The target was a bacterial carbohydrate-binding protein, possibly a single domain of it.

Target sequence: MRKQIIEPAQPRIALVEPNWLDLEQLVQLELTSEAETHLIEAAFTPNENEGWRAGQPGKQTIRLIFEEPHHIKQIRVVFQELAQARTQEFLLSWLSADGLSYQEIVRQQYNFNPPATCQQVEEYTVDLKAVKALELTINPDISNPGAYASLAHLQLGG

Starting minibinder: MLIIDAYQRDGDGWERVGWTEANLDVDQLIETVLNMPGPAGEVRVEARAADDDDARLELLAYRDPDDPNRWRRVLRRLPADQ

Backbone model:
């Protein structure tokens, strides 16, 4: 019996694989909370981690502060919600090495409706020169202040 | 500033699943949209400049009818008729 394994359909392979930074070596972290079972370090590890979860309800802030300014060309963020319908809003902002205030990169609202819409994967092509800090603010549910934020994965590429 | 609305196929129509405001230029938006991971179902994205309703883009992403492991993405500029 003959059997052929065919290559699955792929997005353009000519797309440059981003030079994903080893953020644990490059940044200091500031965050508003973390659950003891879902620490922020889990959001930077690509496999089998459920990522970070907030330790308190409502809006959360995660700030990555670079030891040295970096040029950022790609941002990947992953959110996951498997159990509850909710409308999340997040804001991603950055501070340049010589800047005085954070500048917005992306603000997004997303409707989770498990099981159909239960994962949000965003990749942004950017051109942020001399990034001193990156800030992610998450409102886990615009309609329910008791909801808990989570972040499955965050990657930055140079 | 670009404003991006995202829709997912829902029966005979489209359900809005979210929106994005982004400080990207058009070339960055096109590259971002073309590199999106494959969606769970049919998705339509409309993008426009926040201060210019005449500059609009539409992305359709759908599963290839000839290959269930493949997603197709079609990006086009839309006319300025809202």
């Amino acid at each position: 019996m003959r059997k052929q394994i065919i290559e699955p359909a792929q997005p353009r392979i000519a797309l440059v694989e981003p030079n994903w930074l080893d953020l644990e070596q490059l940044v200091q972290l500031e965050l508003t909370s973390e659950a003891e079972t879902h620490l922020i370090e889990a959001a930077f590890t690509p496999n089998e981690n459920e990522g970070w979860r907030a330790g308190q309800p409502g809006k959360q802030t995660i700030r990555l502060i670079f030891e040295e300014p970096h040029h950022i060309k790609q941002i990947r963020v992953v959110f996951q919600e498997l159990a509850q319908a909710r409308t999340q809003e997040f804001l991603l902002s950055w501070l340049s090495a010589d800047g005085l205030s954070y500048q917005e990169i992306v603000r997004q609202q997303y409707n989770f409706n498990p099981p159909a819409t239960c994962q949000q994967v965003e990749e942004y092509t950017v051109d942020l020169k001399a990034v001193k800090a990156l800030e992610l603010t998450i409102n886990p549910d615009i309609s329910n202040p008791g909801a808990y934020a989570s972040l499955a994965h965050l990657q930055l590429g140079g | 500033m670009l404003i991006i609305d995202a829709y997912q196929r829902d029966g005979d129509g489209w359900e809005r699943v979210g929106w994005t405001e982004a400080n990207l230029d058009v070339d960055q938006l096109i590259e971002t949209v073309l590199n999106m991971p494959g969606p769970a179902g049919e998705v339509r994205v409309e993008a426009r400049a926040a201060d210019d309703d005449d500059a609009r883009l539409e992305l359709l992403a759908y599963r290839d009818p000839d290959d269930p492991n493949r997603w197709r993405r079609v990006l086009r500029r839309l006319p300025a008729d809202q």

All structures and binding effects below came from computed models of the complex, not from measurements.

The first design changed binder Gly38 to Asp, and the predicted effect was positive. Neither residue made a lasting target contact from this loop position, and binder Arg16 lost its backbone hydrogen bond to target Asn111, so the contacts did not explain the gain. This design became the reference, the best so far and the basis for further substitutions.

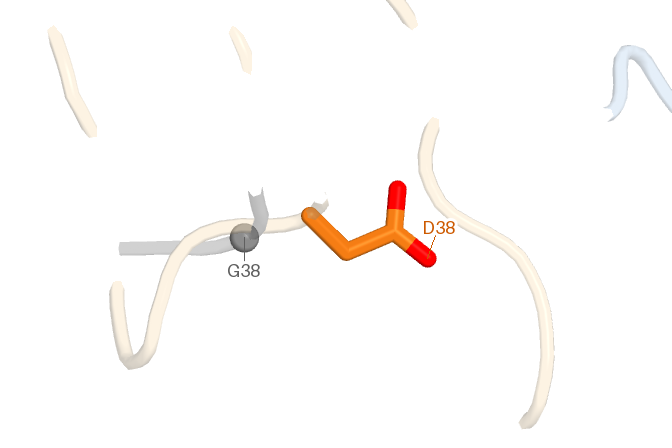
Binder Gly38 to Asp, with the old residue in gray and the new in orange; target residues, blue in close-ups, are too distant to appear. Dashes in these pictures mark polar contacts in a single prediction; the text follows the consensus of the predictions, so the two can differ.

Changing binder Glu21 to Ile, Asn23 to Arg and Asn69 to Trp gave a design that underperformed in silico. In the reference, strand residue Glu21 and loop residue Asn23 formed backbone hydrogen bonds with target Arg107 and Ile105, while Asn69 had no stable contact. The new complex could not be modelled reliably, leaving the cause unclear, and all three substitutions were dropped.

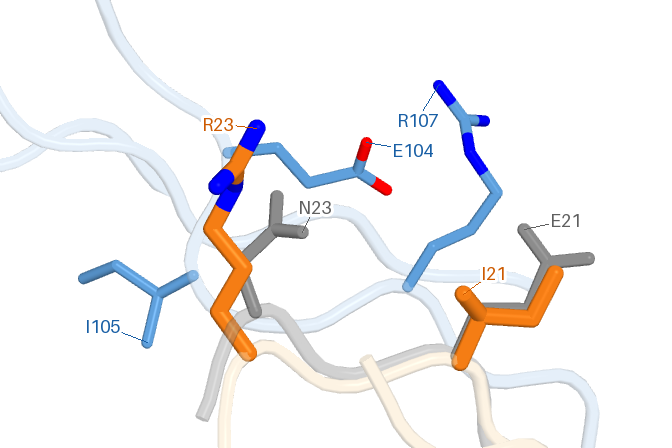
Binder Glu21 to Ile and Asn23 to Arg, with target Glu104, Ile105 and Arg107.

Thr32 to Asn, in the binder's first helix, left predicted binding about the same. Thr had rested against target Tyr124 and hydrogen-bonded to the Thr125 backbone, whereas Asn lay against target Glu123 and bonded to its backbone. The binder shifted, gaining some contacts elsewhere and losing another. This looked like an even trade, and Thr stayed.

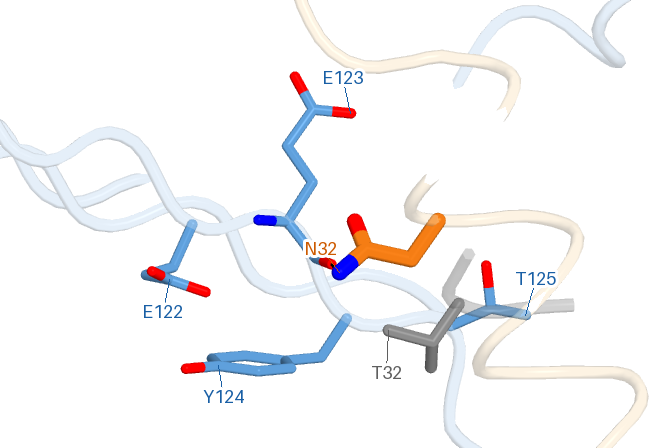
Binder Thr32 to Asn, beside target Glu122 through Thr125.

Next came binder Val17 to Tyr, Gly18 to Ala and Met36 to Gln, which together outperformed the reference in silico. On the second strand, Tyr17 preserved the packing against target Tyr110 and the backbone pairing with Asn111. Ala18 added a methyl group against that same ring, which Gly had only grazed. In the loop, Gln36 hydrogen-bonded to the backbone of target Val121, where Met had held no contact. The binder also shifted, bringing its Ala22 against target Val106 and its Leu24 against target Tyr124, though some other contacts disappeared. Better packing and the new bond may both have helped, but no substitution could be credited alone. All three were carried forward.

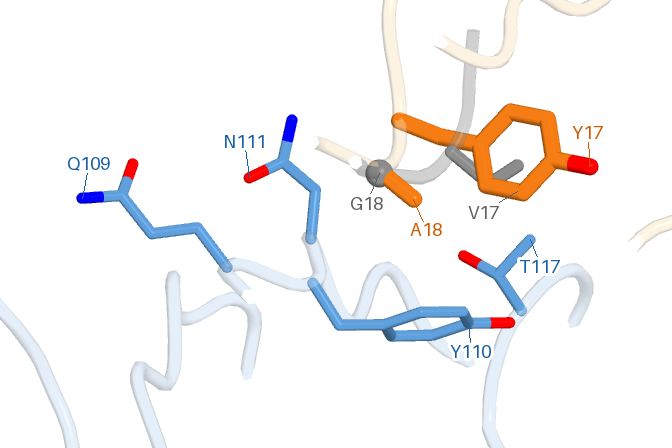
Binder Val17 to Tyr and Gly18 to Ala, with target Gln109, Tyr110, Asn111 and Thr117.

With Trp19 to Asn, the binder was predicted to bind far more weakly. Trp had paired its backbone with target Gln109 while lying against Arg107 and Gln109. No dependable placement emerged for the variant, but a small polar amide probably could not replace the broad indole surface against those long side chains. Trp was retained.

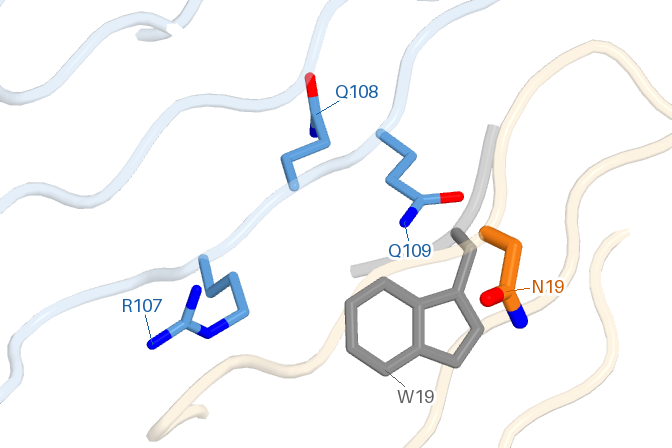
Binder Trp19 to Asn, overlaid on the reference pose, with target Arg107, Gln108 and Gln109.

The predicted effect of binder Tyr17 to Asn, Ala18 to His and Gln36 to Asn was strongly negative, and the reference stood. The binder's position on the target was too uncertain to read new contacts. Plausibly, Asn17 offered target Tyr110 less surface, His18 crowded it, and the shorter Asn36 struggled to reach the target's Val121 backbone, but these effects could not be separated.

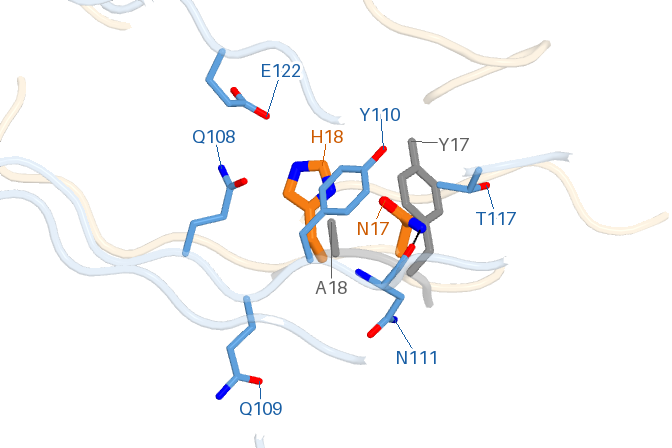
Binder Tyr17 to Asn and Ala18 to His, with target Gln108 through Asn111, Thr117 and Glu122.

Thr20 to Asn, on the binder's second strand, underperformed in silico and was discarded. Both residues touched and hydrogen-bonded to target Gln108, so the contacts offered no clear reason, although the binder moved. Beta-branched Thr generally suits a strand better than Asn does, and it may have held this segment in better shape for pairing.

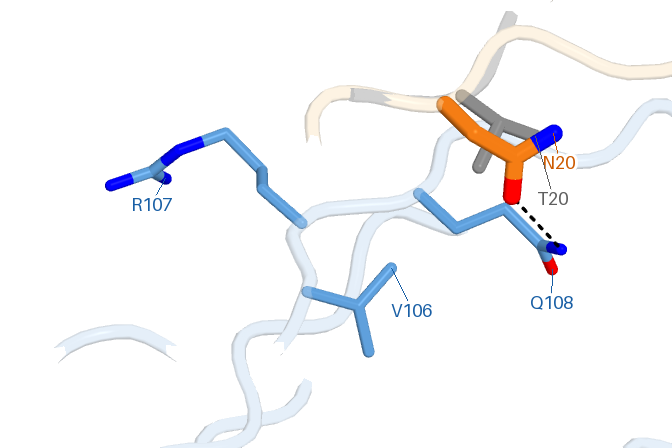
Binder Thr20 to Asn, near target Val106, Arg107 and Gln108.

A design combining binder Ala18 to Leu, Leu24 to Tyr and Leu29 to Tyr was predicted to bind much more weakly. Leu18 reached target Gln108 as well as Tyr110, but the binder shifted. Tyr24 gave up the packing against target Tyr124 and only brushed Ile105, and helix residue Tyr29 made no persistent contact. The larger side chains may have spoiled a close fit, though any of them could have been responsible. None was kept.

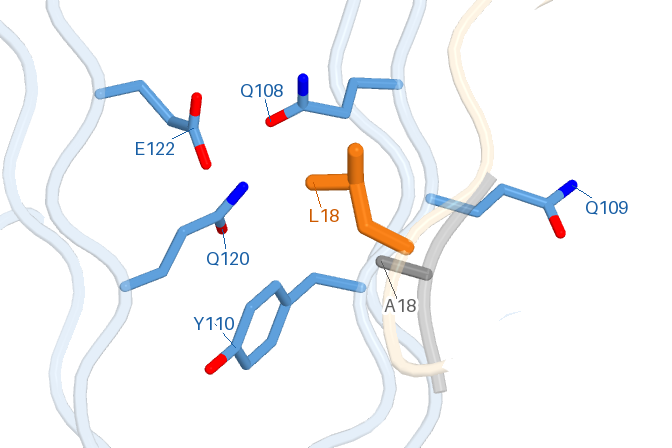
Binder Ala18 to Leu, with target Gln108, Gln109, Tyr110, Gln120 and Glu122.

On its own, binder Gln36 to Leu had a negative predicted effect. The hydrogen bond to the target's Val121 backbone vanished, and Leu merely skimmed target Glu123. As the binder moved, its helix gained packing, but its Trp19 came away from target Arg107 and Gln109, and its Leu24 from target Tyr124. This suggested that the Gln amide helped set the binder's position in a way a hydrocarbon could not, and Gln remained.

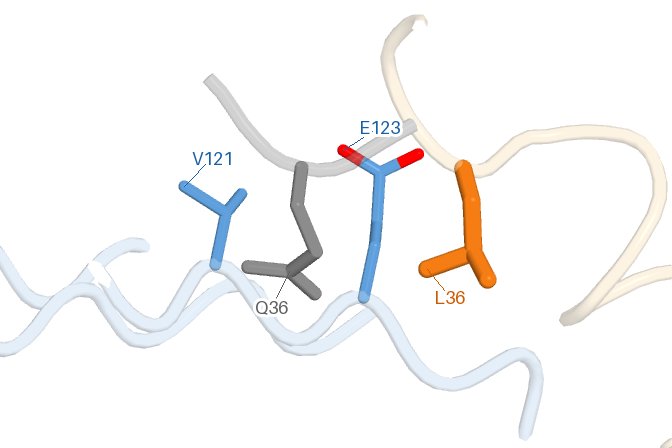
Binder Gln36 to Leu, with the earlier binder overlaid on the new pose near target Val121 and Glu123.

Binder Gln28 to Glu, Gln36 to Met and Asp38 to Asn together underperformed by a wide margin in silico. Helix residue 28 moved from target Thr125 to Val126 and the Asp127 backbone. Met36 lost the bond to target Val121, and Asn38 lost the faint contacts Asp had made with target Ala116, Cys118 and Gln119. The packing changes elsewhere resembled those with Leu36, consistent with a role for Gln36, although the two charge changes could also have mattered. The reference was unchanged.

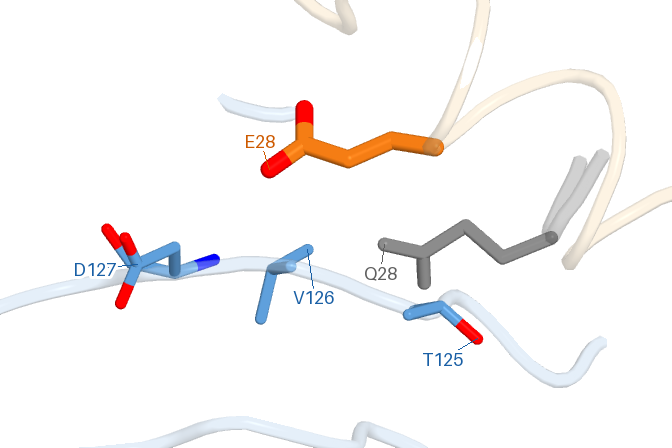
Binder Gln28 to Glu, with the earlier binder overlaid on the new pose near target Thr125, Val126 and Asp127.

Binder Thr32 to Asn then returned alongside Gly41 to Asp, and this design was predicted to bind more tightly. Like Thr in the reference, Asn32 sat against target Glu122 and bonded to the Glu123 backbone. Loop position 41 had no stable contact before or after. The gains appeared nearby: binder Gln36 now lay against target Tyr110 and hydrogen-bonded to Glu122, and binder Asp38 met target Thr117. The pair may have settled the intervening loop. Asn32 had been neutral in an earlier background, but Asp41 was never tested alone, so the credit stayed with the pair. This became the reference.

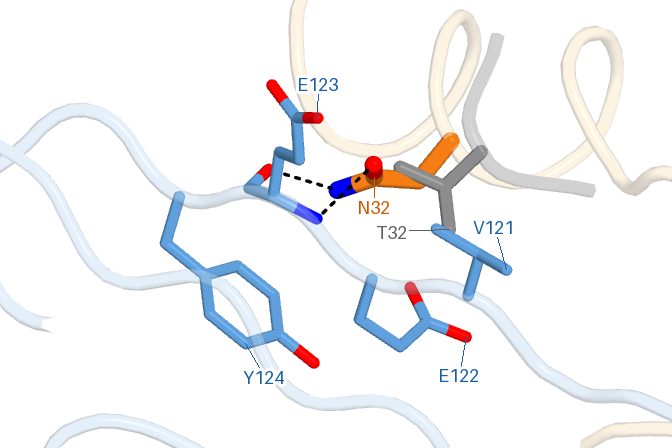
Binder Thr32 to Asn, beside target Val121 through Tyr124.

The predicted effect of binder Glu21 to Gln was neutral. It replaced a like-charge approach to target Glu104 with a hydrogen bond and preserved the backbone pairing with target Arg107. That looked favorable chemically, but perhaps water already screened the repulsion. Glu stayed in the reference.

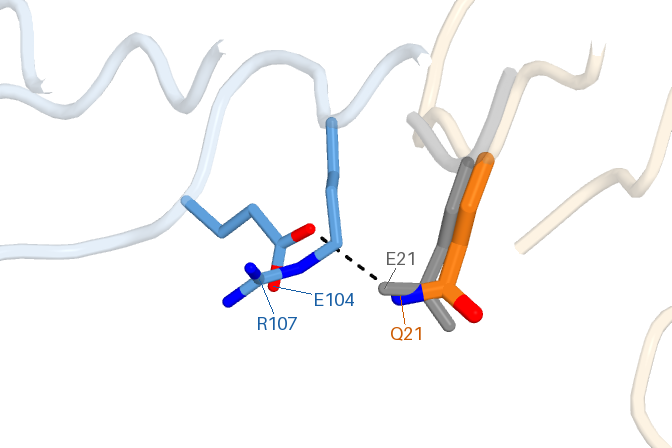
Binder Glu21 to Gln, with target Glu104 and Arg107.

Shortening Gln8 to Asn, on the binder's first strand, made no appreciable difference in silico and was not adopted. Either residue only grazed target Thr117. Some packing on target Tyr110 and Thr117 was lost elsewhere, while binder Leu24 gained a contact with target Ile105, possibly in compensation.

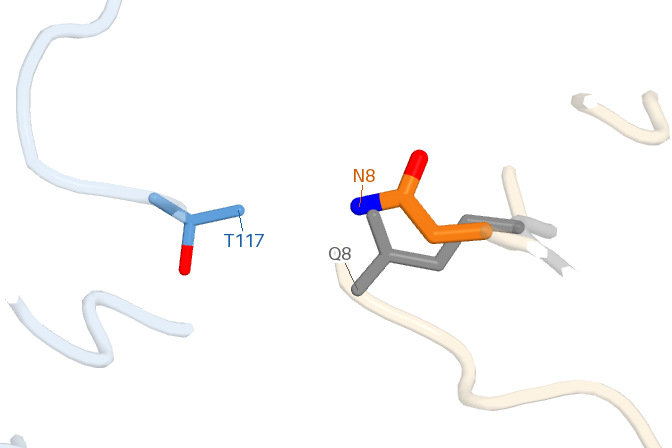
Binder Gln8 to Asn, near target Thr117.

With Asp53 to Pro and Arg73 to Gln, the binder was predicted to bind about as well as before. These positions, in a loop and the fifth strand, had no lasting target contact in either form, which fitted the lack of effect. Neither substitution was carried forward.

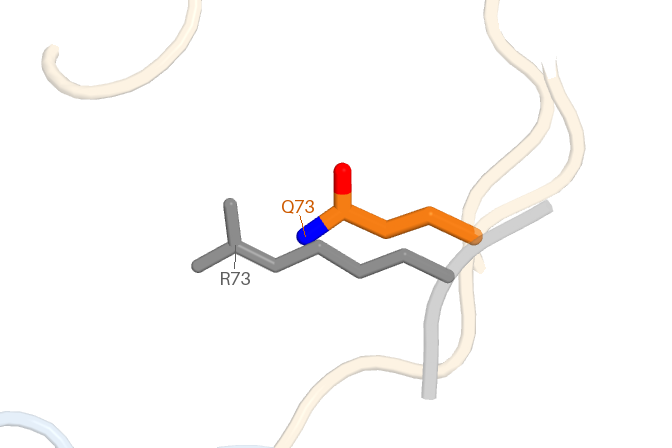
Binder Arg73 to Gln, with no target residue near enough to show.

Glu58 to Asp and Leu59 to Val, on the binder's fourth strand, underperformed in silico and were dropped. Neither position engaged the target, yet binder Asn32, Gln36 and Asp38 lost their packing against target Glu122, Tyr110 and Thr117, respectively. An indirect effect through the fold seemed plausible, since Asp is a poor strand former.

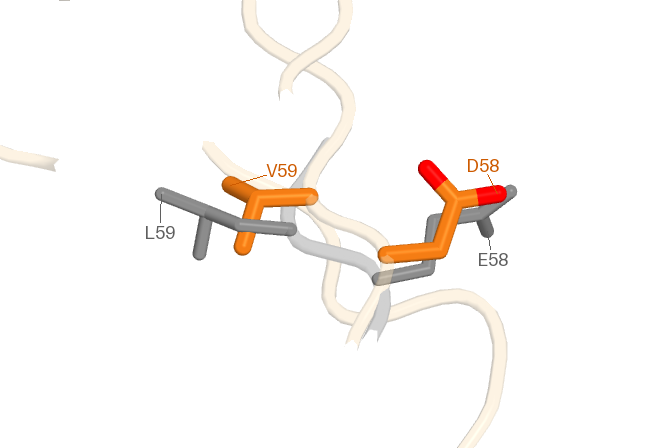
Binder Glu58 to Asp and Leu59 to Val, with no target residue in range.

Pairing binder Leu59 to Val with Arg73 to Gln left the prediction essentially level, and the reference stood. Val59 made no stable target contact, and Gln73 only brushed target Ile6. Because Val59 was tolerated here, the preceding loss more likely came from Asp58 or from that particular combination.

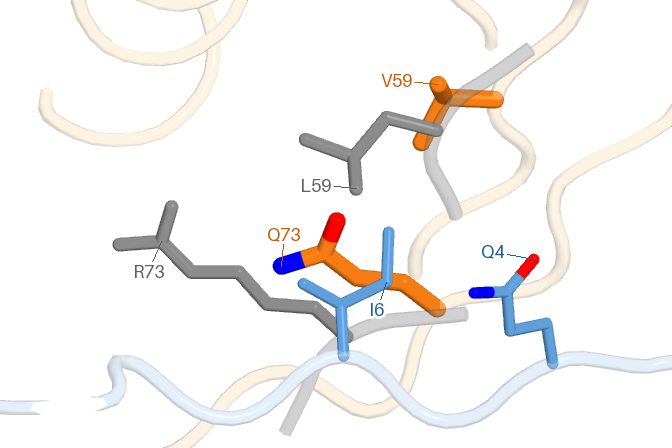
Binder Arg73 to Gln and Leu59 to Val, with target Gln4 and Ile6.

The best design overall carried Val17 to Tyr, Gly18 to Ala, Thr32 to Asn, Met36 to Gln, Gly38 to Asp and Gly41 to Asp. It was predicted to bind far more tightly than the starting binder, and its interface was modelled with confidence.

Final sequence: MLIIDAYQRDGDGWERYAWTEANLDVDQLIENVLNQPDPADEVRVEARAADDDDARLELLAYRDPDDPNRWRRVLRRLPADQ

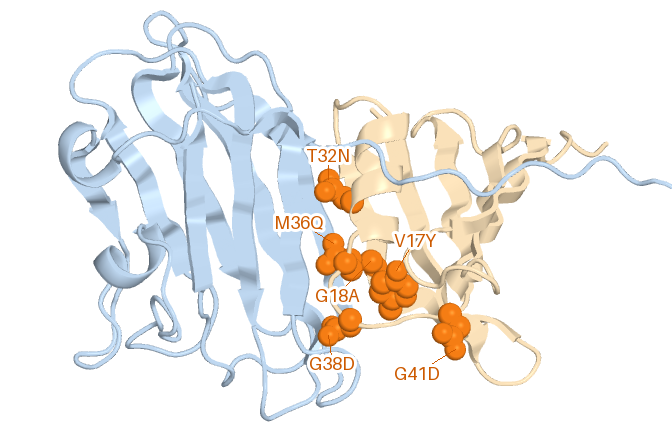
The final complex, with the target in pale blue, the binder in pale orange and side chains that differ from the start as orange spheres.

Against this target, the predictions favored a binder strand spanning positions 16 to 22, paired backbone to backbone with target Arg107, Gln109 and Asn111. Along it, they favored Tyr17 and a small Ala18 against target Tyr110, a broad aromatic Trp19 over target Arg107 to Gln109, and a strand-friendly Thr20 bonding to target Gln108. Binder Ala22 and Leu24 added modest hydrophobic groups against target Val106 and Tyr124.

On the target's other contacted strand and the loop before it, the models favored polar residues that bonded to backbone: binder Gln28 to target Thr125, Asn32 to Glu123, Gln36 to Val121, and Asp38 to Cys118 and Gln119. Binder Pro37 supplied packing alongside them. The predictions argued against Asn at binder position 19 or 20 and a hydrophobic residue at 36. With less certainty, because the substitutions came in groups, they also disfavored extra bulk at 18, 24 and 29, and Asp at 58 in the supporting fold.